# Mutating a nanobody against a bacterial glutaredoxin domain

The target is a glutaredoxin domain-containing protein from Gammaproteobacteria. The site lay around its Cys-Ser-Phe-Cys motif and the tryptophan just before it, extending over neighbouring loops and helices. All structures and binding effects described here were computed, and none was measured.

Target sequence: MADKQYPVTLFSLSWCSFCRAAKQLLTQLEIPFRVFELDQGDFLEPQRQREVRSRLQVLTRSGTLPQLFIGGDSVGGYTDSQAAARDGRLTALLEKHHITTGKP

Starting nanobody: QVQLQESGGGLVQAGGSLRLSCAASGSISSINGAGWYRQAPGKEREFVAGIDSDGYTHYADSVKGRFTISRDNDTVYLQMNSLKPEDTAVYYCAATLRRDGSDASAEMYWGQGTQVTVSS

Structure prediction before any mutation:
């Protein structure tokens, strides 16, 4: 699910409050990220949406959004991401995948 | 089984207004977050407006200032003002439903659509 050209990926719905909170968290931490909005654009095509949802279920074992990936590693939803930011797991994953943030 | 039902579509002259409604049917509780989408003949379905569980709203640029999405616990509305022939489309409601306090899920429920026709 994660693309090597875009090492941080957020799967989202454009009208989901936890998805907005996750975007705000990543922005505040100055982590560059790509968003796939499952309710917009090419994802409105039913076969593609089913493929993405099926892949997310396998990788995360969850039916919820948002879902954050750093490289190929699943962080989880907003609550998991917030916890990972506080306890150093997010920093460790960013370092593992050689991701540069805007914050020193 | 959960179904969303749109209502309020119809024929209106350019410059006019319509108000669309979307309600969930079945044993599922209230709508959590929702969006309106539209599909004109021969075109792909496109996003129009969305509202999340906190009431925060989002609009496509083509409707900003003319359309207003709103909600209560049971129903989502789209107020469409200053309608143009280009707004002619089938309008679809999509939503996630609140069952046990969850704010969102990966699963979207869709309505069957309501026709809006704006004559010049």
């Amino acid at each position: 699910m994660a693309d090597k050209q875009y090492p941080v990926t957020l799967f989202s719905l454009s009208w989901c409050s936890f998805c907005r909170a996750a975007k705000q968290l990543l922005t505040q931490l100055e982590i560059p990220f790509r968003v796939f909005e499952l309710d917009q654009g090419d994802f409105l095509e039913p076969q593609r949406q089913r493929e993405v949802r099926s892949r997310l279920q396998v990788l995360t074992r969850s039916g919820t959004l948002p879902q954050l990936f750093i490289g190929g590693d699943s962080v989880g939803g907003y609550t998991d991401s917030q916890a990972a930011a506080r306890d150093g797991r997010l920093t460790a994953l960013l370092e593992k995948h050689h991701i540069t943030t805007g914050k020193p | 089984q959960v179904q969303l039902q749109e209502s309020g579509g119809g024929l209106v002259q350019a410059g006019g207004s319509l108000r669309l409604s979307c309600a969930a049917s079945g044993s599922i509780s209230s709508i959590n977050g929702a969006g309106w989408y539209r599909q004109a003949p021969g075109k792909e379905r496109e996003f129009v407006a969305g509202i999340d569980s906190d009431g925060y709203t989002h609009y496509a640029d083509s409707v900003k200032g003319r359309f207003t999405i709103s909600r209560d616990n049971d129903t989502v509305y789209l107020q469409m003002n200053s309608l143009k022939p280009e707004d002619t489309a089938v309008y679809y409601c999509a939503a996630t439903l609140r069952r046990d306090g969850s704010d969102a899920s990966a699963e979207m429920y869709w309505g069957q659509g309501t026709q809006v026709t704006v004559s010049s």

Numbering runs sequentially along each chain and follows no antibody scheme. Initially, the nanobody's CDR2 lay against target residues Ser14 to Arg20, its CDR3 reached Phe18, Arg53 and Leu65, and its framework met Trp15, Asp39, Gln40 and Leu44. Every mutation was made in the binder, and each mutant was compared with its parent, the best design up to that point.

## G33T/S105D

Binder Gly33, in CDR1, grazed target Trp15, while Ser105, in CDR3, brushed target Gly63, Thr64 and Leu65. With G33T/S105D, the nanobody was predicted to be a poorer binder than the parent. No reliable pose emerged, and the effects of the added bulk and the added charge could not be separated.

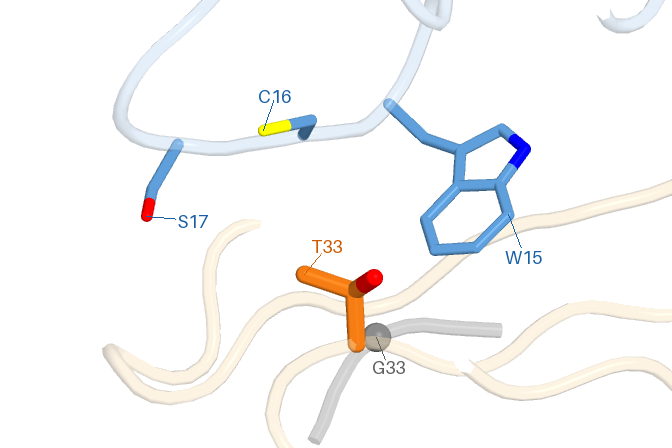
G33T near target Trp15, Cys16 and Ser17, with the old side chain in gray, the new one in orange and target residues in blue. Each close-up shows one of several predicted models, with close polar atoms joined by dashes; the text counts only contacts that most of the models share.

## T96F

Binder Thr96, in CDR3, rested against target Trp15. T96F seemed to diminish predicted affinity. The complex could not be modelled with confidence. Aromatic rings often pack well together, but a phenylalanine may have needed more room than this spot offered.

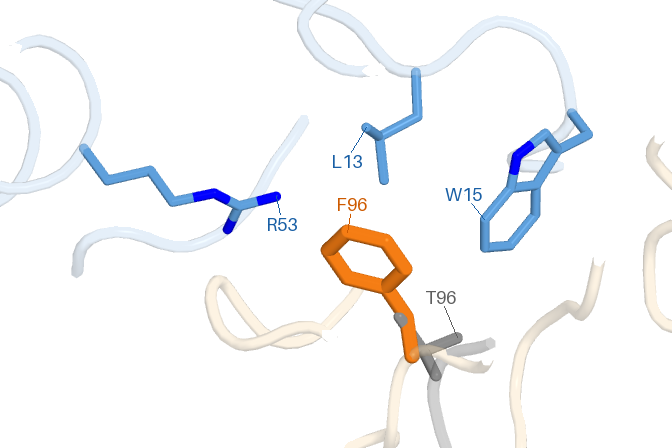
T96F with target Leu13, Trp15 and Arg53.

## A34F

Binder Ala34, in CDR1, made only glancing contact with target Trp15. Judged against the parent, A34F conferred essentially no change in predicted binding. The new ring also just skimmed Trp15, suggesting that its extra surface went unused. Elsewhere, binder Met108 stopped packing on Trp15, and binder Ala106 traded a hydrogen bond to target Arg53 for packing. The mutation was not kept.

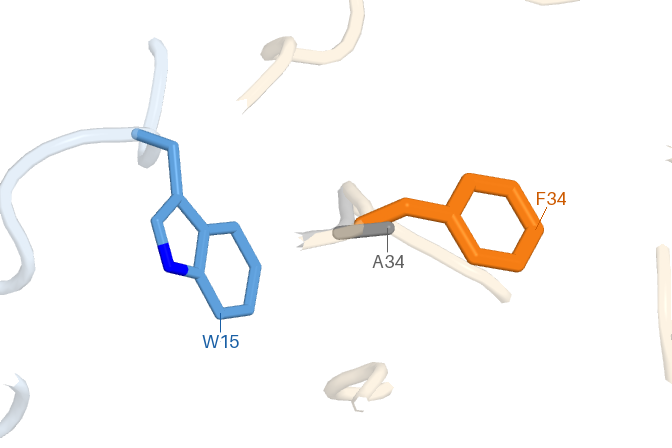
A34F beside target Trp15.

## S105P

Binder Ser105 lay lightly against the target loop from Gly63 to Leu65. The S105P mutant was likely on par with the parent in computed binding. Proline brushed target Cys16, Phe18, Thr64 and Leu65, and binder Ala106 lost its backbone hydrogen bond to target Arg53. The loop apparently tolerated a rigid residue without profiting from it, and serine stayed.

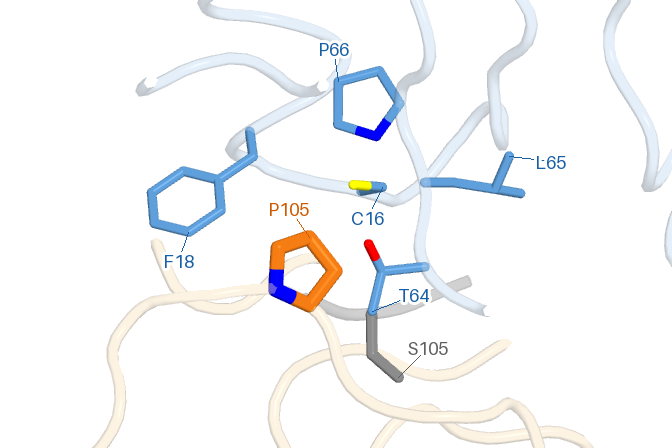
S105P with target Cys16, Phe18, Thr64, Leu65 and Pro66, the old binder laid onto the new pose.

## Y56F

Binder Tyr56, in CDR2, packed against target Arg20. Y56F appeared to leave modelled affinity intact. Phenylalanine made the same contact, which suggests that the ring did the work and the hydroxyl added little. The parent kept its tyrosine.

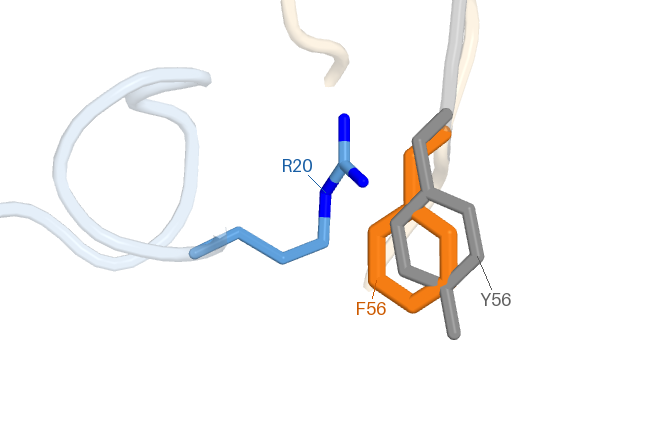
Y56F beside target Arg20.

## G33R

Binder Gly33, with no side chain, made only faint contact with target Trp15. Relative to the parent, G33R conferred greatly diminished predicted binding. No dependable pose was found. A long, charged side chain was probably hard to accommodate so close to the target's cysteine motif.

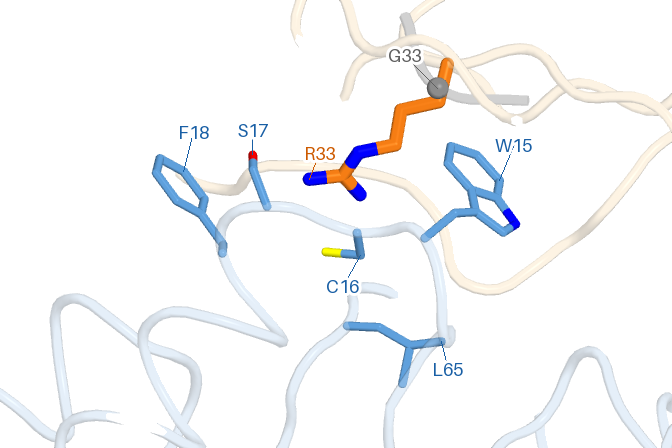
G33R with target Trp15, Cys16, Ser17, Phe18 and Leu65.

## G33P

The same binder glycine, at the edge of target Trp15, was next changed to proline. G33P gave what was computed to be a poorer binder than the parent. Again the pose was uncertain. Proline is compact and uncharged, so even modest bulk, or the loss of glycine's backbone freedom, may have been costly.

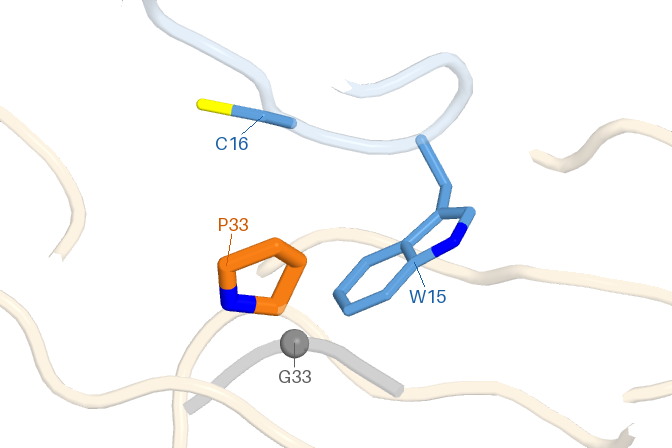
G33P near target Trp15 and Cys16.

## A104G/A106V

In CDR3, binder Ala104 grazed target Cys16, Thr64 and Leu65. Binder Ala106 packed on target Gly63 and Leu65, and its backbone hydrogen-bonded to Arg53 and Gly63. A104G/A106V was predicted to enhance affinity, and this mutant became the parent.

The loop's contacts were rearranged. The backbones of binder Gly104 and Asp103 now hydrogen-bonded to target Tyr78 and Thr79, and binder Ser105 bonded to target Thr64. Val106 packed on target Phe18 and formed a backbone-to-backbone bond with Leu65. Meanwhile, binder His58 lost its bond to target Ser14, and binder Met108 its packing on Trp15. Glycine plausibly let the main chain approach the target while valine supplied nonpolar surface, but neither mutation was tested alone.

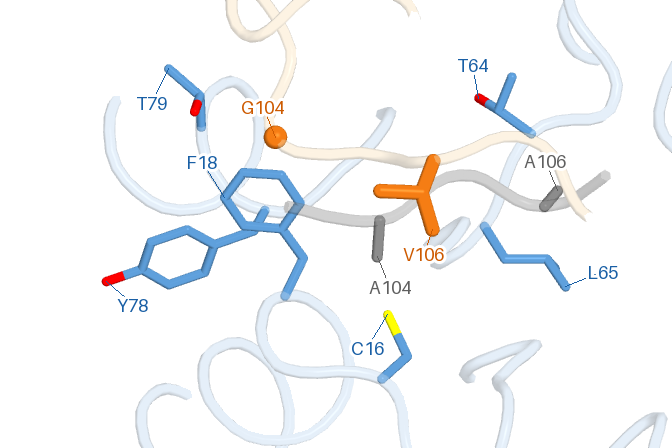
A104G/A106V with target Cys16, Phe18, Thr64, Leu65, Tyr78 and Thr79, the old binder laid onto the new pose.

## E107L

Binder Glu107, in CDR3, had formed a salt bridge with target Arg53 in the starting design, but in this parent it only brushed Thr64. Judged against the parent, E107L conferred improved predicted binding and was carried forward. Leucine lightly touched target Arg53, Ser62, Gly63 and Thr64, while binder Arg98 and Arg99 lost their packing on target Phe18 and Thr64, respectively. These contacts hardly explain the gain, though removing a charge that no longer had a partner may have helped.

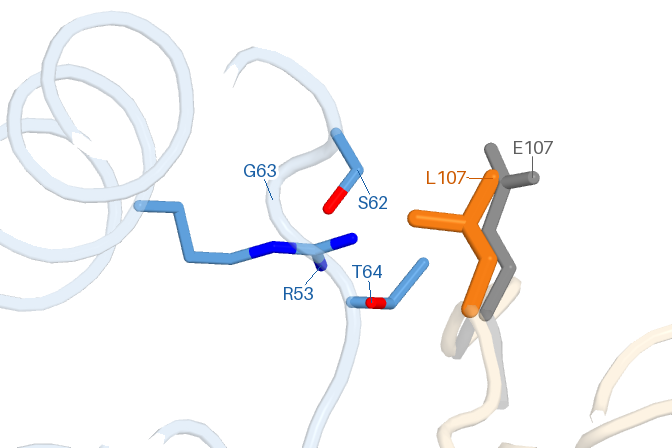
E107L with target Arg53, Ser62, Gly63 and Thr64.

## H58P

Binder His58, in CDR2, packed against target Trp15. The H58P mutant was predicted to be a better binder and became the new parent. Proline kept that packing, and binder Tyr56 joined it on Trp15. Binder Asp52 gave up its salt bridge with target Arg20 but gained packing on Cys16 and a hydrogen bond to the Ser17 backbone, while binder Ser53 lost its bonds to Ser17. The compact, nonpolar ring may have let CDR2 settle more snugly around the tryptophan.

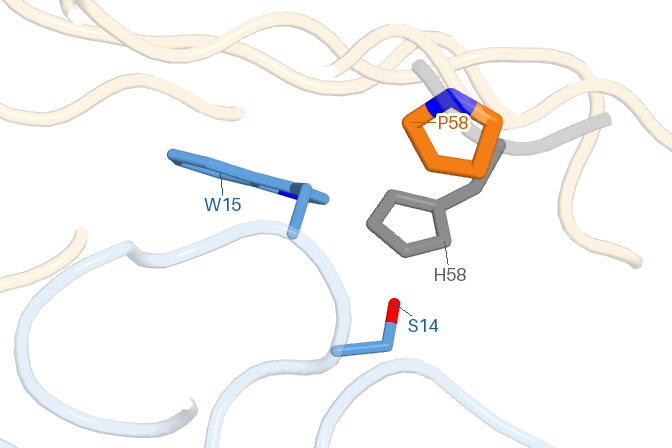
H58P with target Ser14 and Trp15.

## A34F on the updated parent

Binder Ala34 still only skimmed target Trp15. This time A34F seemed to reduce computed affinity, and it was dropped. The ring again made little contact. Binder Phe47 shifted its packing from target Gln40 to Trp15, and binder Met108 lost a backbone bond to target Arg53, although the Asp52 salt bridge to target Arg20 returned. Bulk tolerated earlier may have disturbed the rearranged interface.

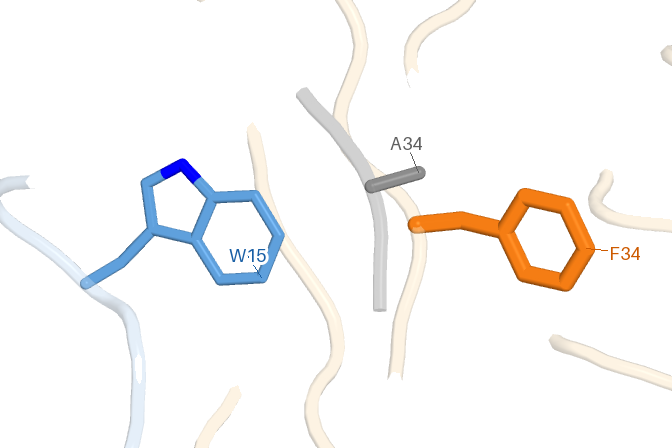
A34F and target Trp15 in the updated background.

## G33E/G104D

Binder Gly33 bordered target Trp15, and the backbone of binder Gly104 hydrogen-bonded to target Tyr78 and Thr79. Against the parent, G33E/G104D conferred sharply diminished predicted binding. Glu33 packed on target Trp15 and Cys16 and bonded to Ser17, but binder Asp52 lost its own bonds to Ser17. Asp104 bonded to the Thr79 backbone, lacked the Tyr78 bond and sat near the like-charged target Asp80. Repulsion may have contributed, though either mutation could have driven the loss.

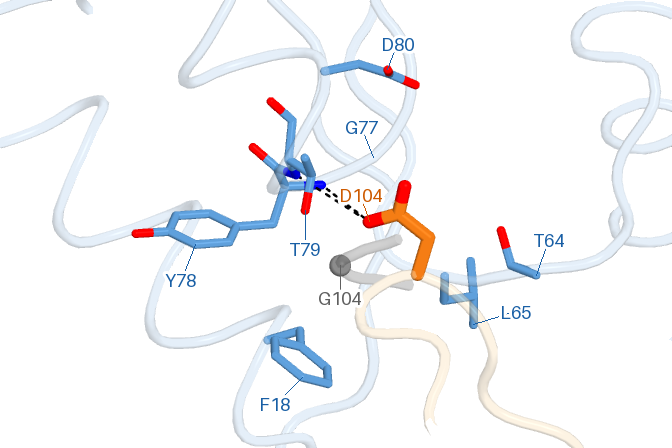
G104D with target Gly77, Tyr78, Thr79 and Asp80 among the surrounding residues.

## S105T

Binder Ser105 now hydrogen-bonded to target Thr64 and packed on Thr64 and Leu65. With S105T, predicted binding was on par with the parent's. Threonine preserved these contacts and also reached target Pro66 and Gly77. Its extra methyl group evidently fitted but added little, so serine remained.

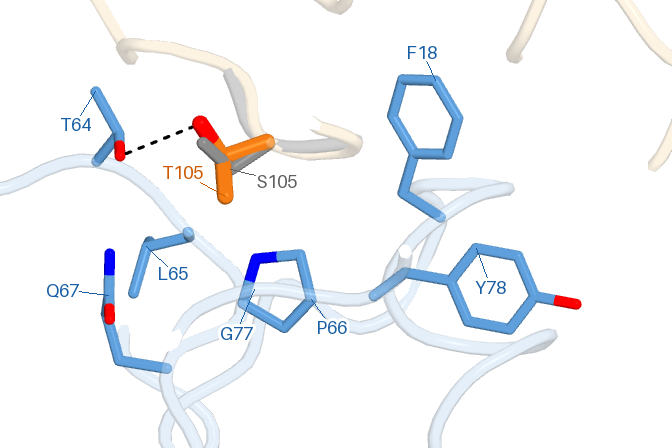
S105T with target Thr64, Leu65, Pro66, Gly77 and their neighbours.

## S102K

Binder Ser102, in CDR3, had no consistent contact with the target. S102K appeared to diminish modelled affinity and was discarded. Lysine merely grazed target Thr79, while binder Ser105 lost its packing on target Thr64 and Leu65. A residue outside the interface can still matter, here perhaps by influencing the shape of its loop.

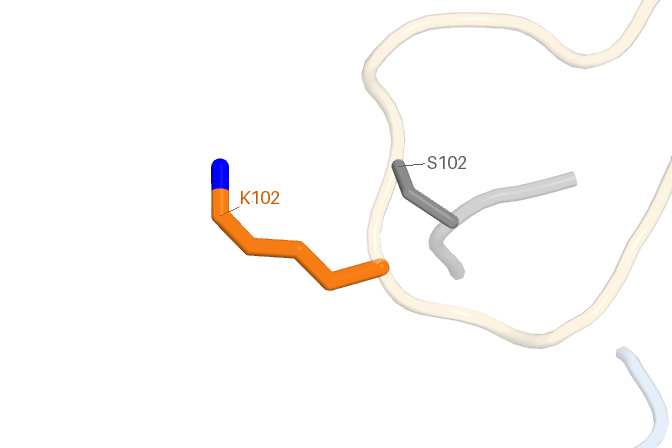
S102K with the old binder laid onto the new pose and no target residue close enough to be drawn.

## T96A

Binder Thr96 still lay against target Trp15. Judged against the parent, T96A conferred weaker predicted binding. Alanine also packed on Trp15, but binder Asp52 exchanged its packing on target Cys16 and bonds to Ser17 for the Arg20 salt bridge. Binder Asn32 and Ser53 bonded to Ser17 instead. Since both a larger and a smaller residue fared worse, threonine's intermediate size probably suited this position.

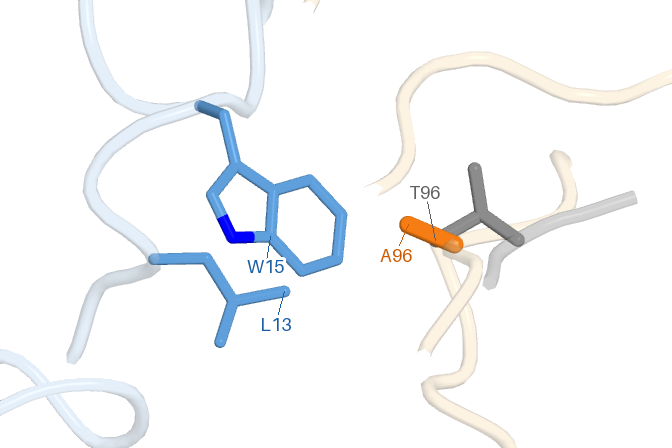
T96A with target Leu13 and Trp15.

## G50A

Binder Gly50, in CDR2, was only just in contact with target Trp15. The G50A mutant was computed to bind about as well as the parent. The new methyl group packed on Trp15 and binder Asp52 regained its salt bridge with target Arg20, but binder Phe47 left target Gln40. Gains and losses may have cancelled, and glycine was retained.

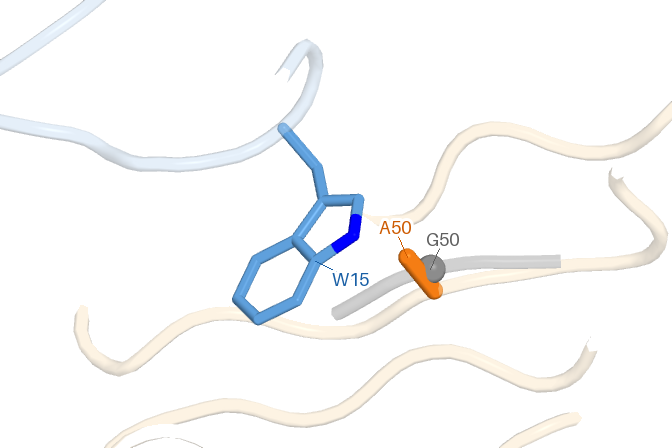
G50A beside target Trp15.

## G104N

Binder Gly104 held target Tyr78 and Thr79 through its backbone. G104N was predicted to diminish affinity severely. Asparagine hydrogen-bonded to Thr79, but the Tyr78 bond disappeared, and binder Ser105 lost its bond to target Thr64 and its packing on Leu65. Asparagine is neutral, so charge was not needed for a large loss here. More likely, a side chain interfered with the close backbone approach that glycine allowed.

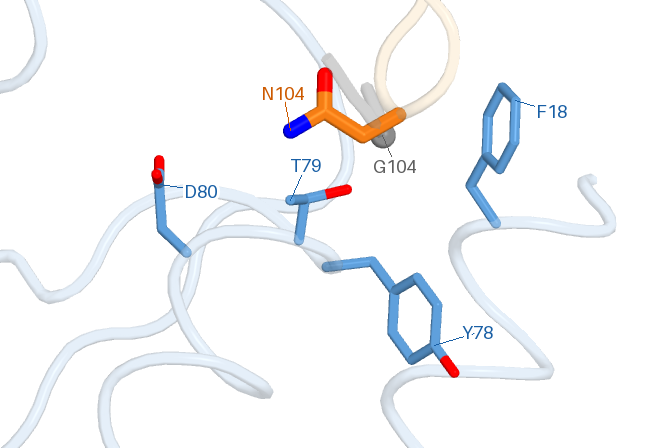
G104N with target Phe18, Tyr78, Thr79 and Asp80.

## A34F/S105T

Binder Ala34 grazed target Trp15, while binder Ser105 engaged target Thr64 and Leu65. Relative to the parent, A34F/S105T conferred diminished predicted binding. Thr105 kept serine's contacts and added target Pro66, while Phe34 stayed peripheral. Binder Phe47, Met108 and Trp110 lost packing on target Gln40, a bond to Arg53 and a bond to Gln49, respectively. On this parent S105T alone was neutral and A34F alone was unfavorable, which points to the phenylalanine.

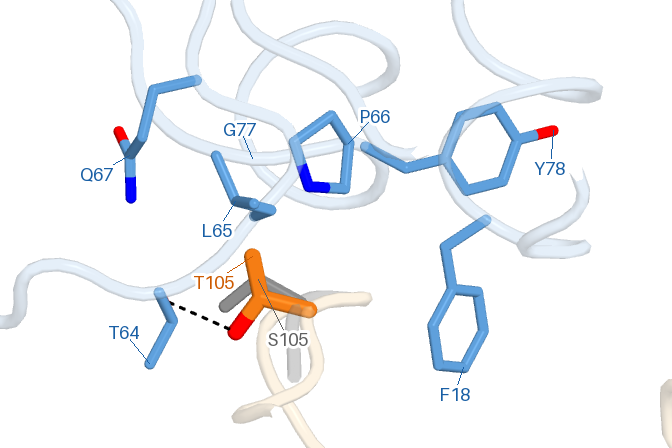
S105T in the double mutant, with target Thr64, Leu65, Pro66 and their neighbours.

## The best design and what the target favors

The best design carried H58P, A104G, A106V and E107L. It was predicted to bind far better than the starting nanobody, with a confidently modelled interface.

Final nanobody: QVQLQESGGGLVQAGGSLRLSCAASGSISSINGAGWYRQAPGKEREFVAGIDSDGYTPYADSVKGRFTISRDNDTVYLQMNSLKPEDTAVYYCAATLRRDGSDGSVLMYWGQGTQVTVSS

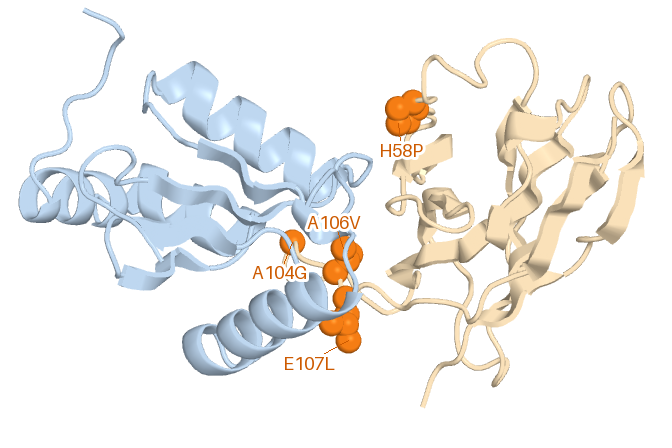
The whole final complex, with the target in pale blue, the binder in pale orange and the side chains that differ from the start as orange spheres.

The predictions favor a close fit around target Trp15, supplied by binder Tyr37, Asp52, Tyr56, a proline at 58 and a medium-sized threonine at 96. Nearby, binder Asp52 hydrogen-bonded to target Ser17, Asp54 paired with Arg20, and either aromatic ring tried at 56 served against that arginine. The binder's framework contributed too, with Tyr37 bonding to target Asp39, Phe47 meeting Gln40, and Arg45 and Trp110 packing on Leu44.

In CDR3, the predictions favor glycine at 104, whose backbone met target Tyr78 and Thr79, and serine or threonine at 105 to bond with Thr64. They also favor nonpolar residues after these, with binder Val106 against target Phe18, Leu107 by Thr64 and Met108 against Leu13 and Arg53.

They argue against replacing binder Gly33 or Gly104, resizing Thr96, adding a bulky ring at 34 or placing lysine at 102. Extra contacts alone were a poor guide, and preserving the backbone fit of CDR3 appeared to matter more.